# Mutating an antibody Fv against a helix-turn-helix protein

The starting design is an antibody Fv whose loops sit across helices, strands and loops of a helix-turn-helix type 11 domain-containing protein from Nostocales. All structures and binding effects here are computed rather than measured, and may be mistaken.

Target: MNYINQIILEQLRSGGKTAGELKDTLECSYSVLDKALRELIEASEIEPGWSNDDCPVRIYKLKRKQGAIPFWMNQ

Starting design: VH: EVQLVESGGGLVQPGGSLRLSCAASGFTLEDYELSWVRQAPGKGLEWVSLIDEEGRTFYADSVKGRFIISRDNSKNTLYLQMNSLRAEDTAVYYCARSNDFRGLEVWGQGTTVTVSS VL: DIQLTQSPSFLSASVGDRVTITCRASQGIFLHLAWYQQKPGKAPKLLIYGADKLESGVPSRFSGSGSGTEFKLTISSLQPEDFATYYCQQDFQTTKFTFGQGTRLEIK

Numbering runs sequentially along each chain, not by an antibody scheme.

Heavy-chain Glu33 forms a salt bridge with target Arg58 and a hydrogen bond with target Trp50. The light chain's third binding loop, CDR-L3, lies along target Cys55 to Arg58, while CDR-L1 rests on the target's helical Ala19, Gly20, Tyr30 and Asp34.

Each trial mutates the baseline, the best design so far. Only mutations that improve on it are carried forward.

## Trial 1: light-chain K53S and Q93R

Is the K53S/Q93R variant predicted to bind the target worse?

Result: Yes, worse. Light-chain Lys53 forms a salt bridge with target Asp34, and light-chain Gln93 rests against target Cys55 and Val57. The variant cannot be placed reliably, and either the lost charge pair or the bulkier arginine could be responsible.

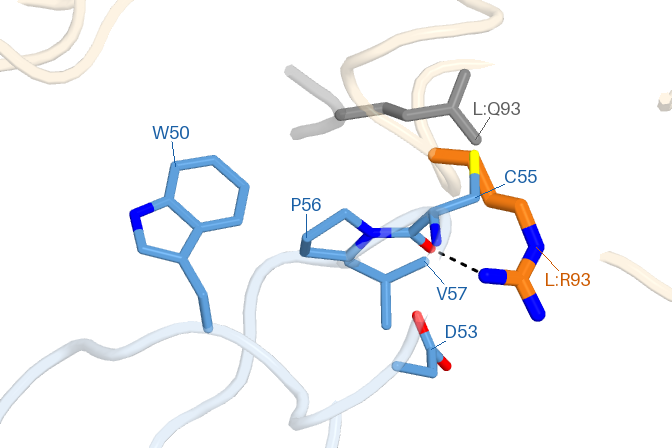
Light-chain Q93R beside target Cys55 and Val57, with the old side chain gray, the new one orange and target residues blue. Here and below, any dashes link polar atoms that lie close in one sampled model; the description keeps to bonds found in a majority of the models.

## Trial 2: light-chain L31S

Is the L31S variant expected to bind less or more avidly than the baseline?

Result: Far less avidly. The CDR-L1 leucine lies against target Tyr30 and Asp34. Serine yields no dependable model of the complex, and is probably too short to cover that surface.

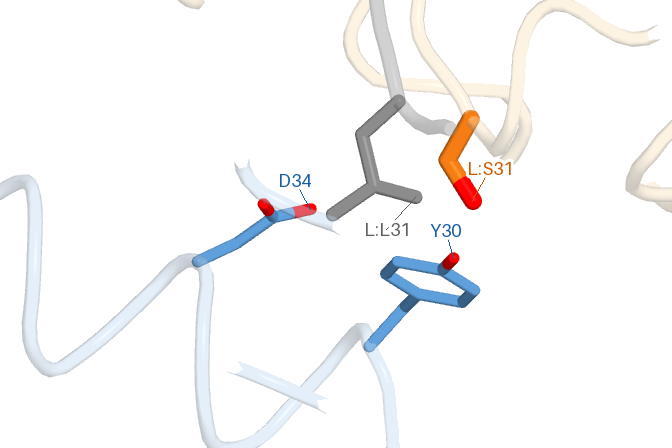
Light-chain L31S with target Tyr30 and Asp34.

## Trial 3: heavy-chain E33W

What's the verdict on E33W?

Result: Unfavourable, with much weaker predicted binding. The CDR-H1 glutamate engages both target Trp50 and Arg58. Tryptophan cannot form the salt bridge and may crowd the site, though the variant's placement is uncertain.

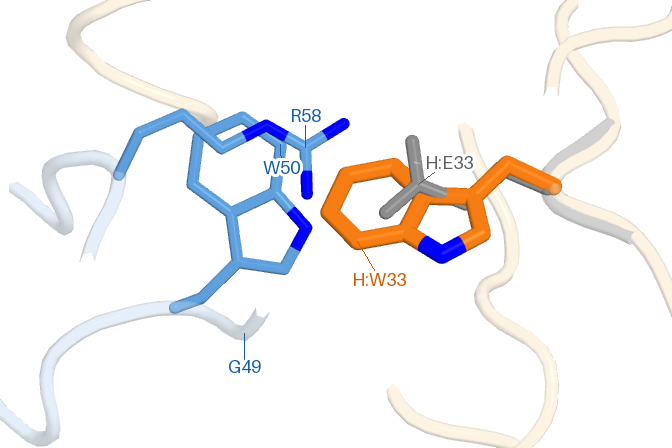
Heavy-chain E33W laid onto the baseline's pose, with target Trp50 and Arg58.

## Trial 4: heavy-chain D100N and F101G

Do D100N and F101G make this a better binder?

Result: No, it is predicted to be much the same. In CDR-H3, position 100 shifts from target Ile41 to Pro48. Heavy-chain Phe101 covers target Pro48, Arg58 and Tyr60, whereas glycine only grazes Arg58. Either the ring contributes little or the asparagine compensates.

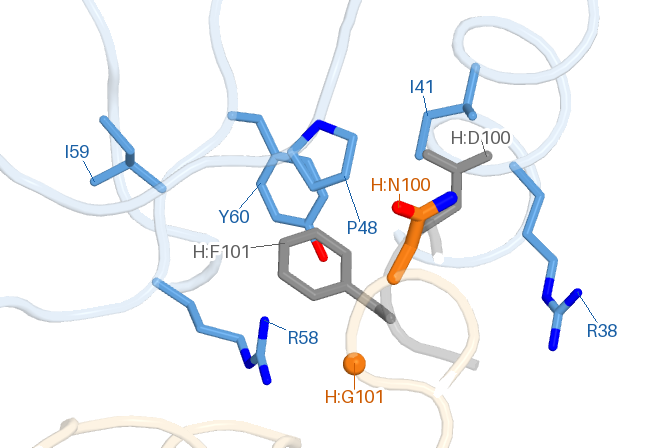
Heavy-chain D100N and F101G with target Ile41, Pro48, Arg58 and Tyr60.

## Trial 5: light-chain F92W

Does F92W give better predicted affinity than the baseline has?

Result: No, poorer affinity. Light-chain Phe92 nestles against target Thr18 and Val57, and shares a backbone hydrogen bond with target Arg58. The larger ring may fit awkwardly in this version of CDR-L3, but no trustworthy structure shows it.

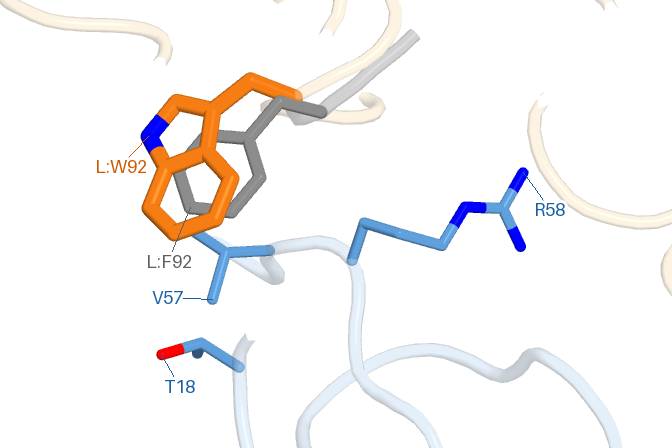
Light-chain F92W with target Thr18, Val57 and Arg58.

## Trial 6: heavy-chain E54Q

Does E54Q reduce binding to the target?

Result: No, predicted binding holds. The CDR-H2 glutamate pairs with target Lys61 but also sits near negatively charged target Glu47. Glutamine makes no consistent contact, so losing an attraction and a repulsion may cancel out. Heavy-chain Arg102 also ceases to sit near the like charge of target Arg38.

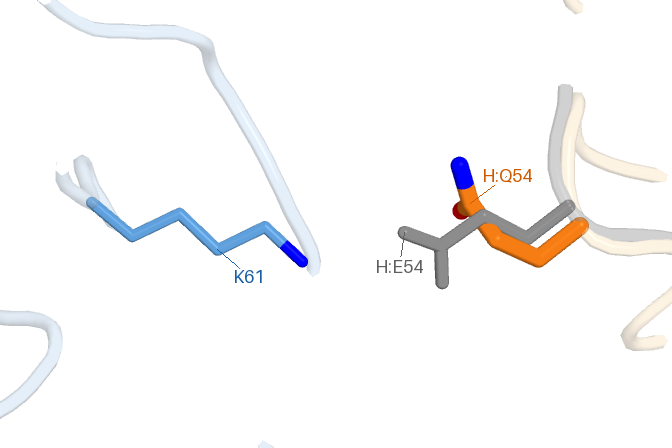
Heavy-chain E54Q with target Lys61.

## Trial 7: light-chain D52T and T95V

Is the D52T/T95V variant expected to bind worse?

Result: Yes, worse. Light-chain Asp52 lies near target Asp34, and light-chain Thr95 just brushes target Cys55. Removing a like charge looks helpful, so these contacts do not explain the loss, and the variant has no reliable placement.

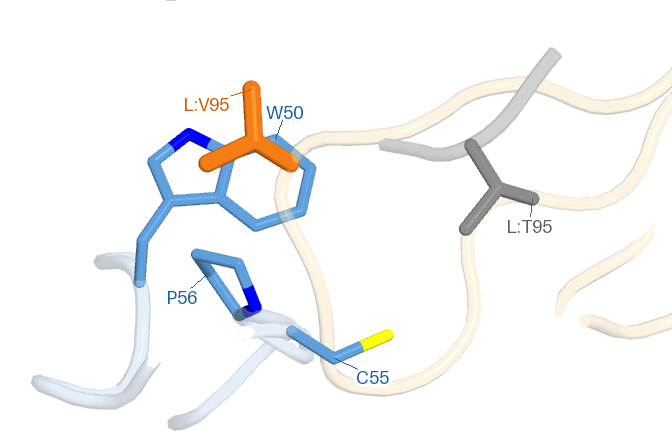
Light-chain T95V laid onto the baseline's pose, with target Trp50, Cys55 and Pro56.

## Trial 8: heavy-chain D52Y and light-chain D91I

Is the D52Y/D91I variant predicted to bind less or more avidly?

Result: Far less avidly. Heavy-chain Asp52 touches target Trp50, and light-chain Asp91 hydrogen-bonds through its backbone to target Arg58. No convincing complex emerges. Crowding of the tryptophan or less negative charge near the arginine could be the cause, but neither mutation is isolated.

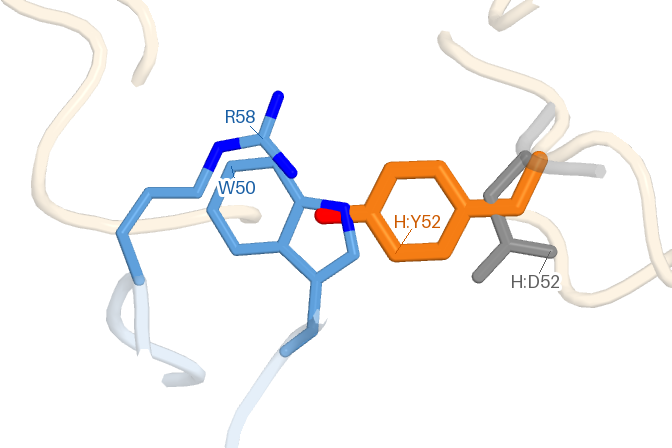
Heavy-chain D52Y laid onto the baseline's pose, with target Trp50 and Arg58.

## Trial 9: heavy-chain R56L

What's the verdict on R56L?

Result: Neutral, with predicted binding about unchanged. The CDR-H2 arginine hydrogen-bonds to the backbone of target Trp50 and Ser51, while leucine hardly reaches Trp50. That tryptophan switches hydrogen-bond partners from heavy-chain Glu33 to Asp52, and heavy-chain Glu54 loses its salt bridge with target Lys61. The arginine's bonds appear dispensable.

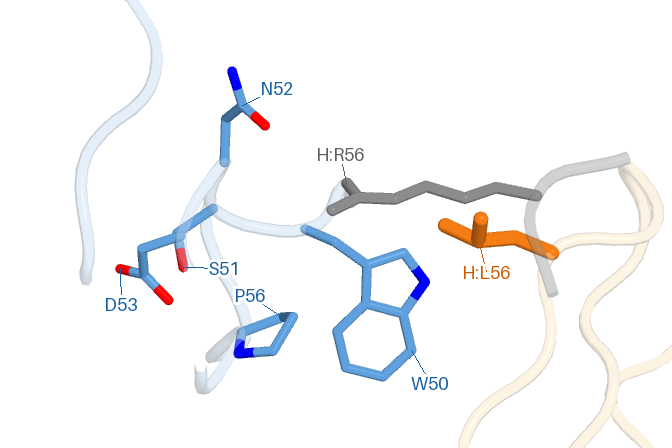
Heavy-chain R56L with target Trp50 and Ser51.

## Trial 10: light-chain F30D

Does F30D make this a better binder?

Result: Yes, it is predicted to, and F30D joins the baseline. The phenylalanine lies against target Ala19, Gly20 and Tyr30. Aspartate still touches Ala19 and Tyr30, and adds hydrogen bonds to Tyr30 and the Gly20 backbone. Target Gly20 is near the start of a helix, where exposed backbone NH groups plausibly welcome a carboxylate.

Elsewhere, light-chain Phe97 meets target Trp50, while heavy-chain Glu54 loses its salt bridge and heavy-chain Arg56 its hydrogen bonds.

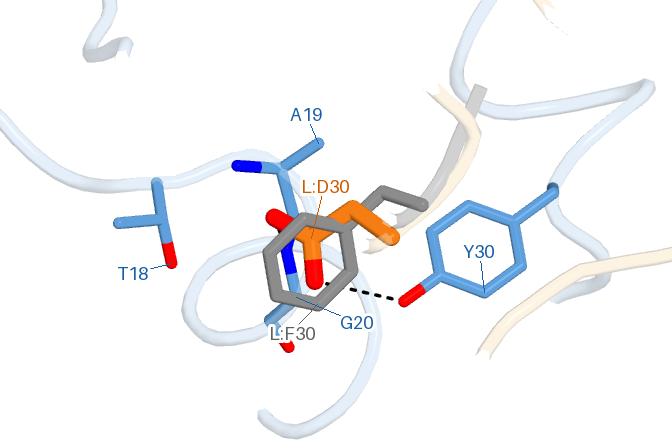
Light-chain F30D with target Ala19, Gly20 and Tyr30.

## Trial 11: heavy-chain D52K

Does D52K give better predicted affinity than the baseline has?

Result: No, much poorer affinity. The CDR-H2 aspartate now only skims target Trp50, yet the lysine variant finds no credible placement. Together with the tyrosine in trial 8, this suggests little room here, although charge reversal may also matter.

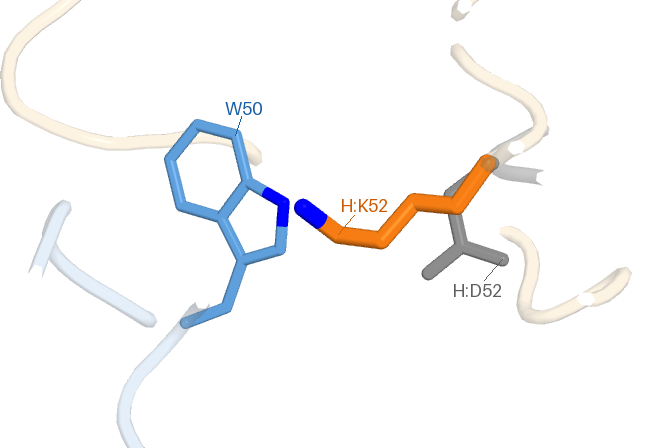
Heavy-chain D52K with target Trp50.

## Trial 12: light-chain D91E and F92W

Do D91E and F92W reduce binding?

Result: No, computed binding holds. Both positions keep their backbone hydrogen bonds to target Arg58, and tryptophan retains target Val57 but loses Thr18. F92W alone is unfavourable in trial 5, so D91E or the inherited F30D may help accommodate it.

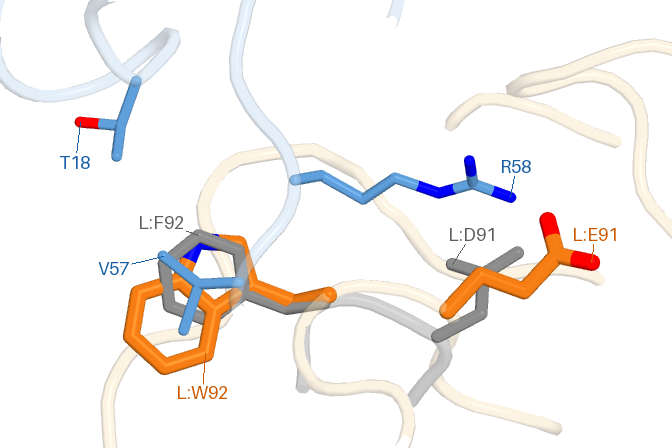
Light-chain D91E and F92W with target Thr18, Val57 and Arg58.

## Trial 13: light-chain F92S

Is the F92S variant predicted to bind worse?

Result: Yes, worse. Serine keeps the backbone bond with target Arg58 but gives up the packing against target Thr18 and Val57, suggesting that the ring itself matters. Light-chain Leu31 and Asp52 also lose contact with target Asp34, while heavy-chain Arg56 regains its bond to target Ser51.

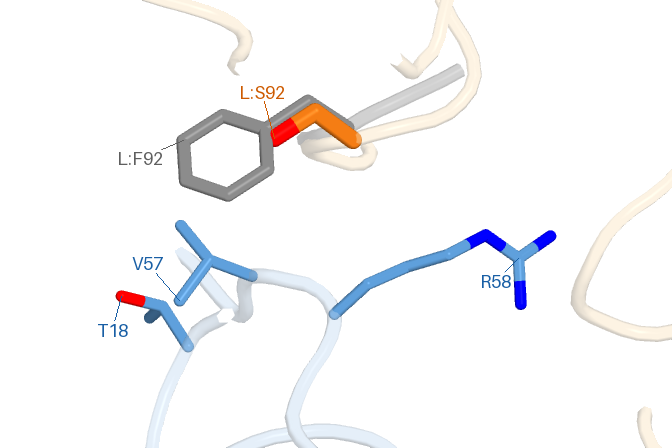
Light-chain F92S with target Thr18, Val57 and Arg58.

## Trial 14: light-chain T94V

Is the T94V variant expected to bind less or more avidly?

Result: More avidly, so T94V is carried forward. The threonine touches target Trp50 and Pro56, sharing a backbone hydrogen bond with the proline. Valine keeps only the Trp50 contact in this model, but replacing a hydroxyl with a methyl may suit that aromatic surface. Heavy-chain Asp100 also gains a backbone hydrogen bond to target Arg58 as heavy-chain Phe101 leaves that arginine.

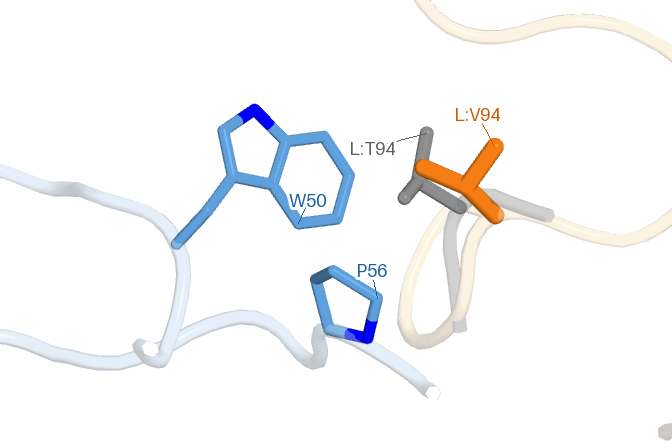
Light-chain T94V with target Trp50 and Pro56.

## Trial 15: light-chain D91N

What's the verdict on D91N?

Result: Neutral, with modelled binding about the same. Asparagine loses the backbone hydrogen bond to target Arg58, only lightly contacting it and target Trp50. Heavy-chain Asp100 loses a salt bridge to that arginine too. Renewed contacts may compensate: heavy-chain Phe101 with target Arg58, and heavy-chain Arg56 with target Ser51.

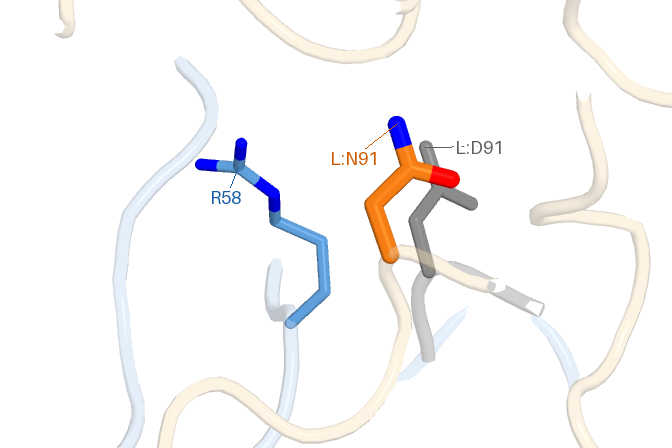
Light-chain D91N with target Arg58.

## Trial 16: heavy-chain R102Y and light-chain L31N

Do R102Y and L31N make this a better binder?

Result: Yes, they are predicted to, and both are kept. Heavy-chain Arg102 has no lasting contact, whereas tyrosine lies against target Pro48 and Arg58. Light-chain Asn31 preserves leucine's contact with target Tyr30 and turns packing against target Asp34 into a hydrogen bond. An uncharged ring beside arginine and an amide beside aspartate both seem suitable, but neither can take sole credit.

Meanwhile, heavy-chain Asp100 leaves target Pro48 and Arg58 for a salt bridge with target Arg38. Heavy-chain Asp52 gains a hydrogen bond to target Trp50, and heavy-chain Glu54 approaches the like charge of target Glu47.

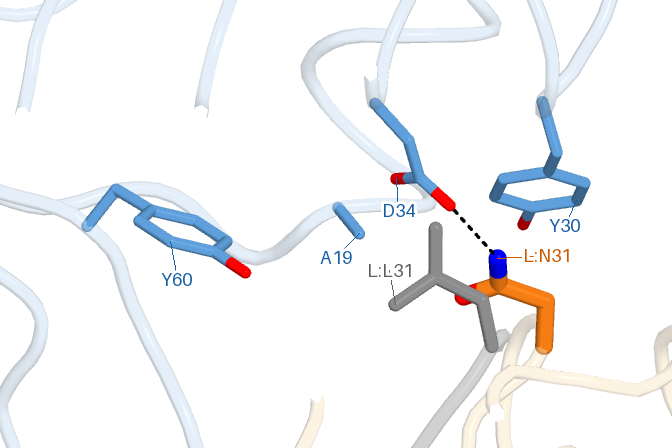
Light-chain L31N with target Tyr30 and Asp34.

## The final design

The best design carries light-chain F30D, L31N and T94V with heavy-chain R102Y. It is predicted to bind far better than the start, with a confidently modelled interface.

Final design: VH: EVQLVESGGGLVQPGGSLRLSCAASGFTLEDYELSWVRQAPGKGLEWVSLIDEEGRTFYADSVKGRFIISRDNSKNTLYLQMNSLRAEDTAVYYCARSNDFYGLEVWGQGTTVTVSS VL: DIQLTQSPSFLSASVGDRVTITCRASQGIDNHLAWYQQKPGKAPKLLIYGADKLESGVPSRFSGSGSGTEFKLTISSLQPEDFATYYCQQDFQVTKFTFGQGTRLEIK

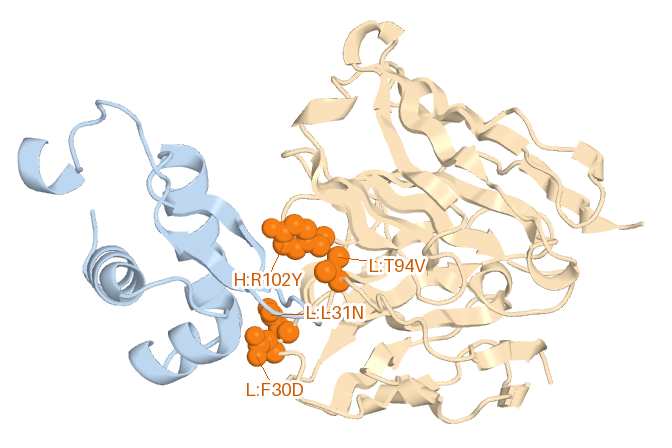
The final complex, with the target pale blue, the binder pale orange and mutated side chains as orange spheres.

## What this target wants

At the target's helices, the predictions favor hydrogen-bonding partners: light-chain Asp30 for the target Gly20 backbone and, tested only alongside heavy-chain Tyr102, light-chain Asn31 for target Asp34.

Around target Trp50 and Arg58, they favor acids bordered by nonpolar packing. Heavy-chain Glu33 and Asp52 supply the acids, while light-chain Asp91 can give way to asparagine. Light-chain Phe92 covers target Val57, light-chain Val94 covers target Trp50 and, in the final model, Pro56, and heavy-chain Tyr102 covers target Pro48 and Arg58. Heavy-chain positions 54, 56, 100 and 101 tolerate the substitutions tried.

The predictions argue against tryptophan at heavy-chain 33, a large or positive side chain at heavy-chain 52, and shrinking light-chain 31 or 92 to serine.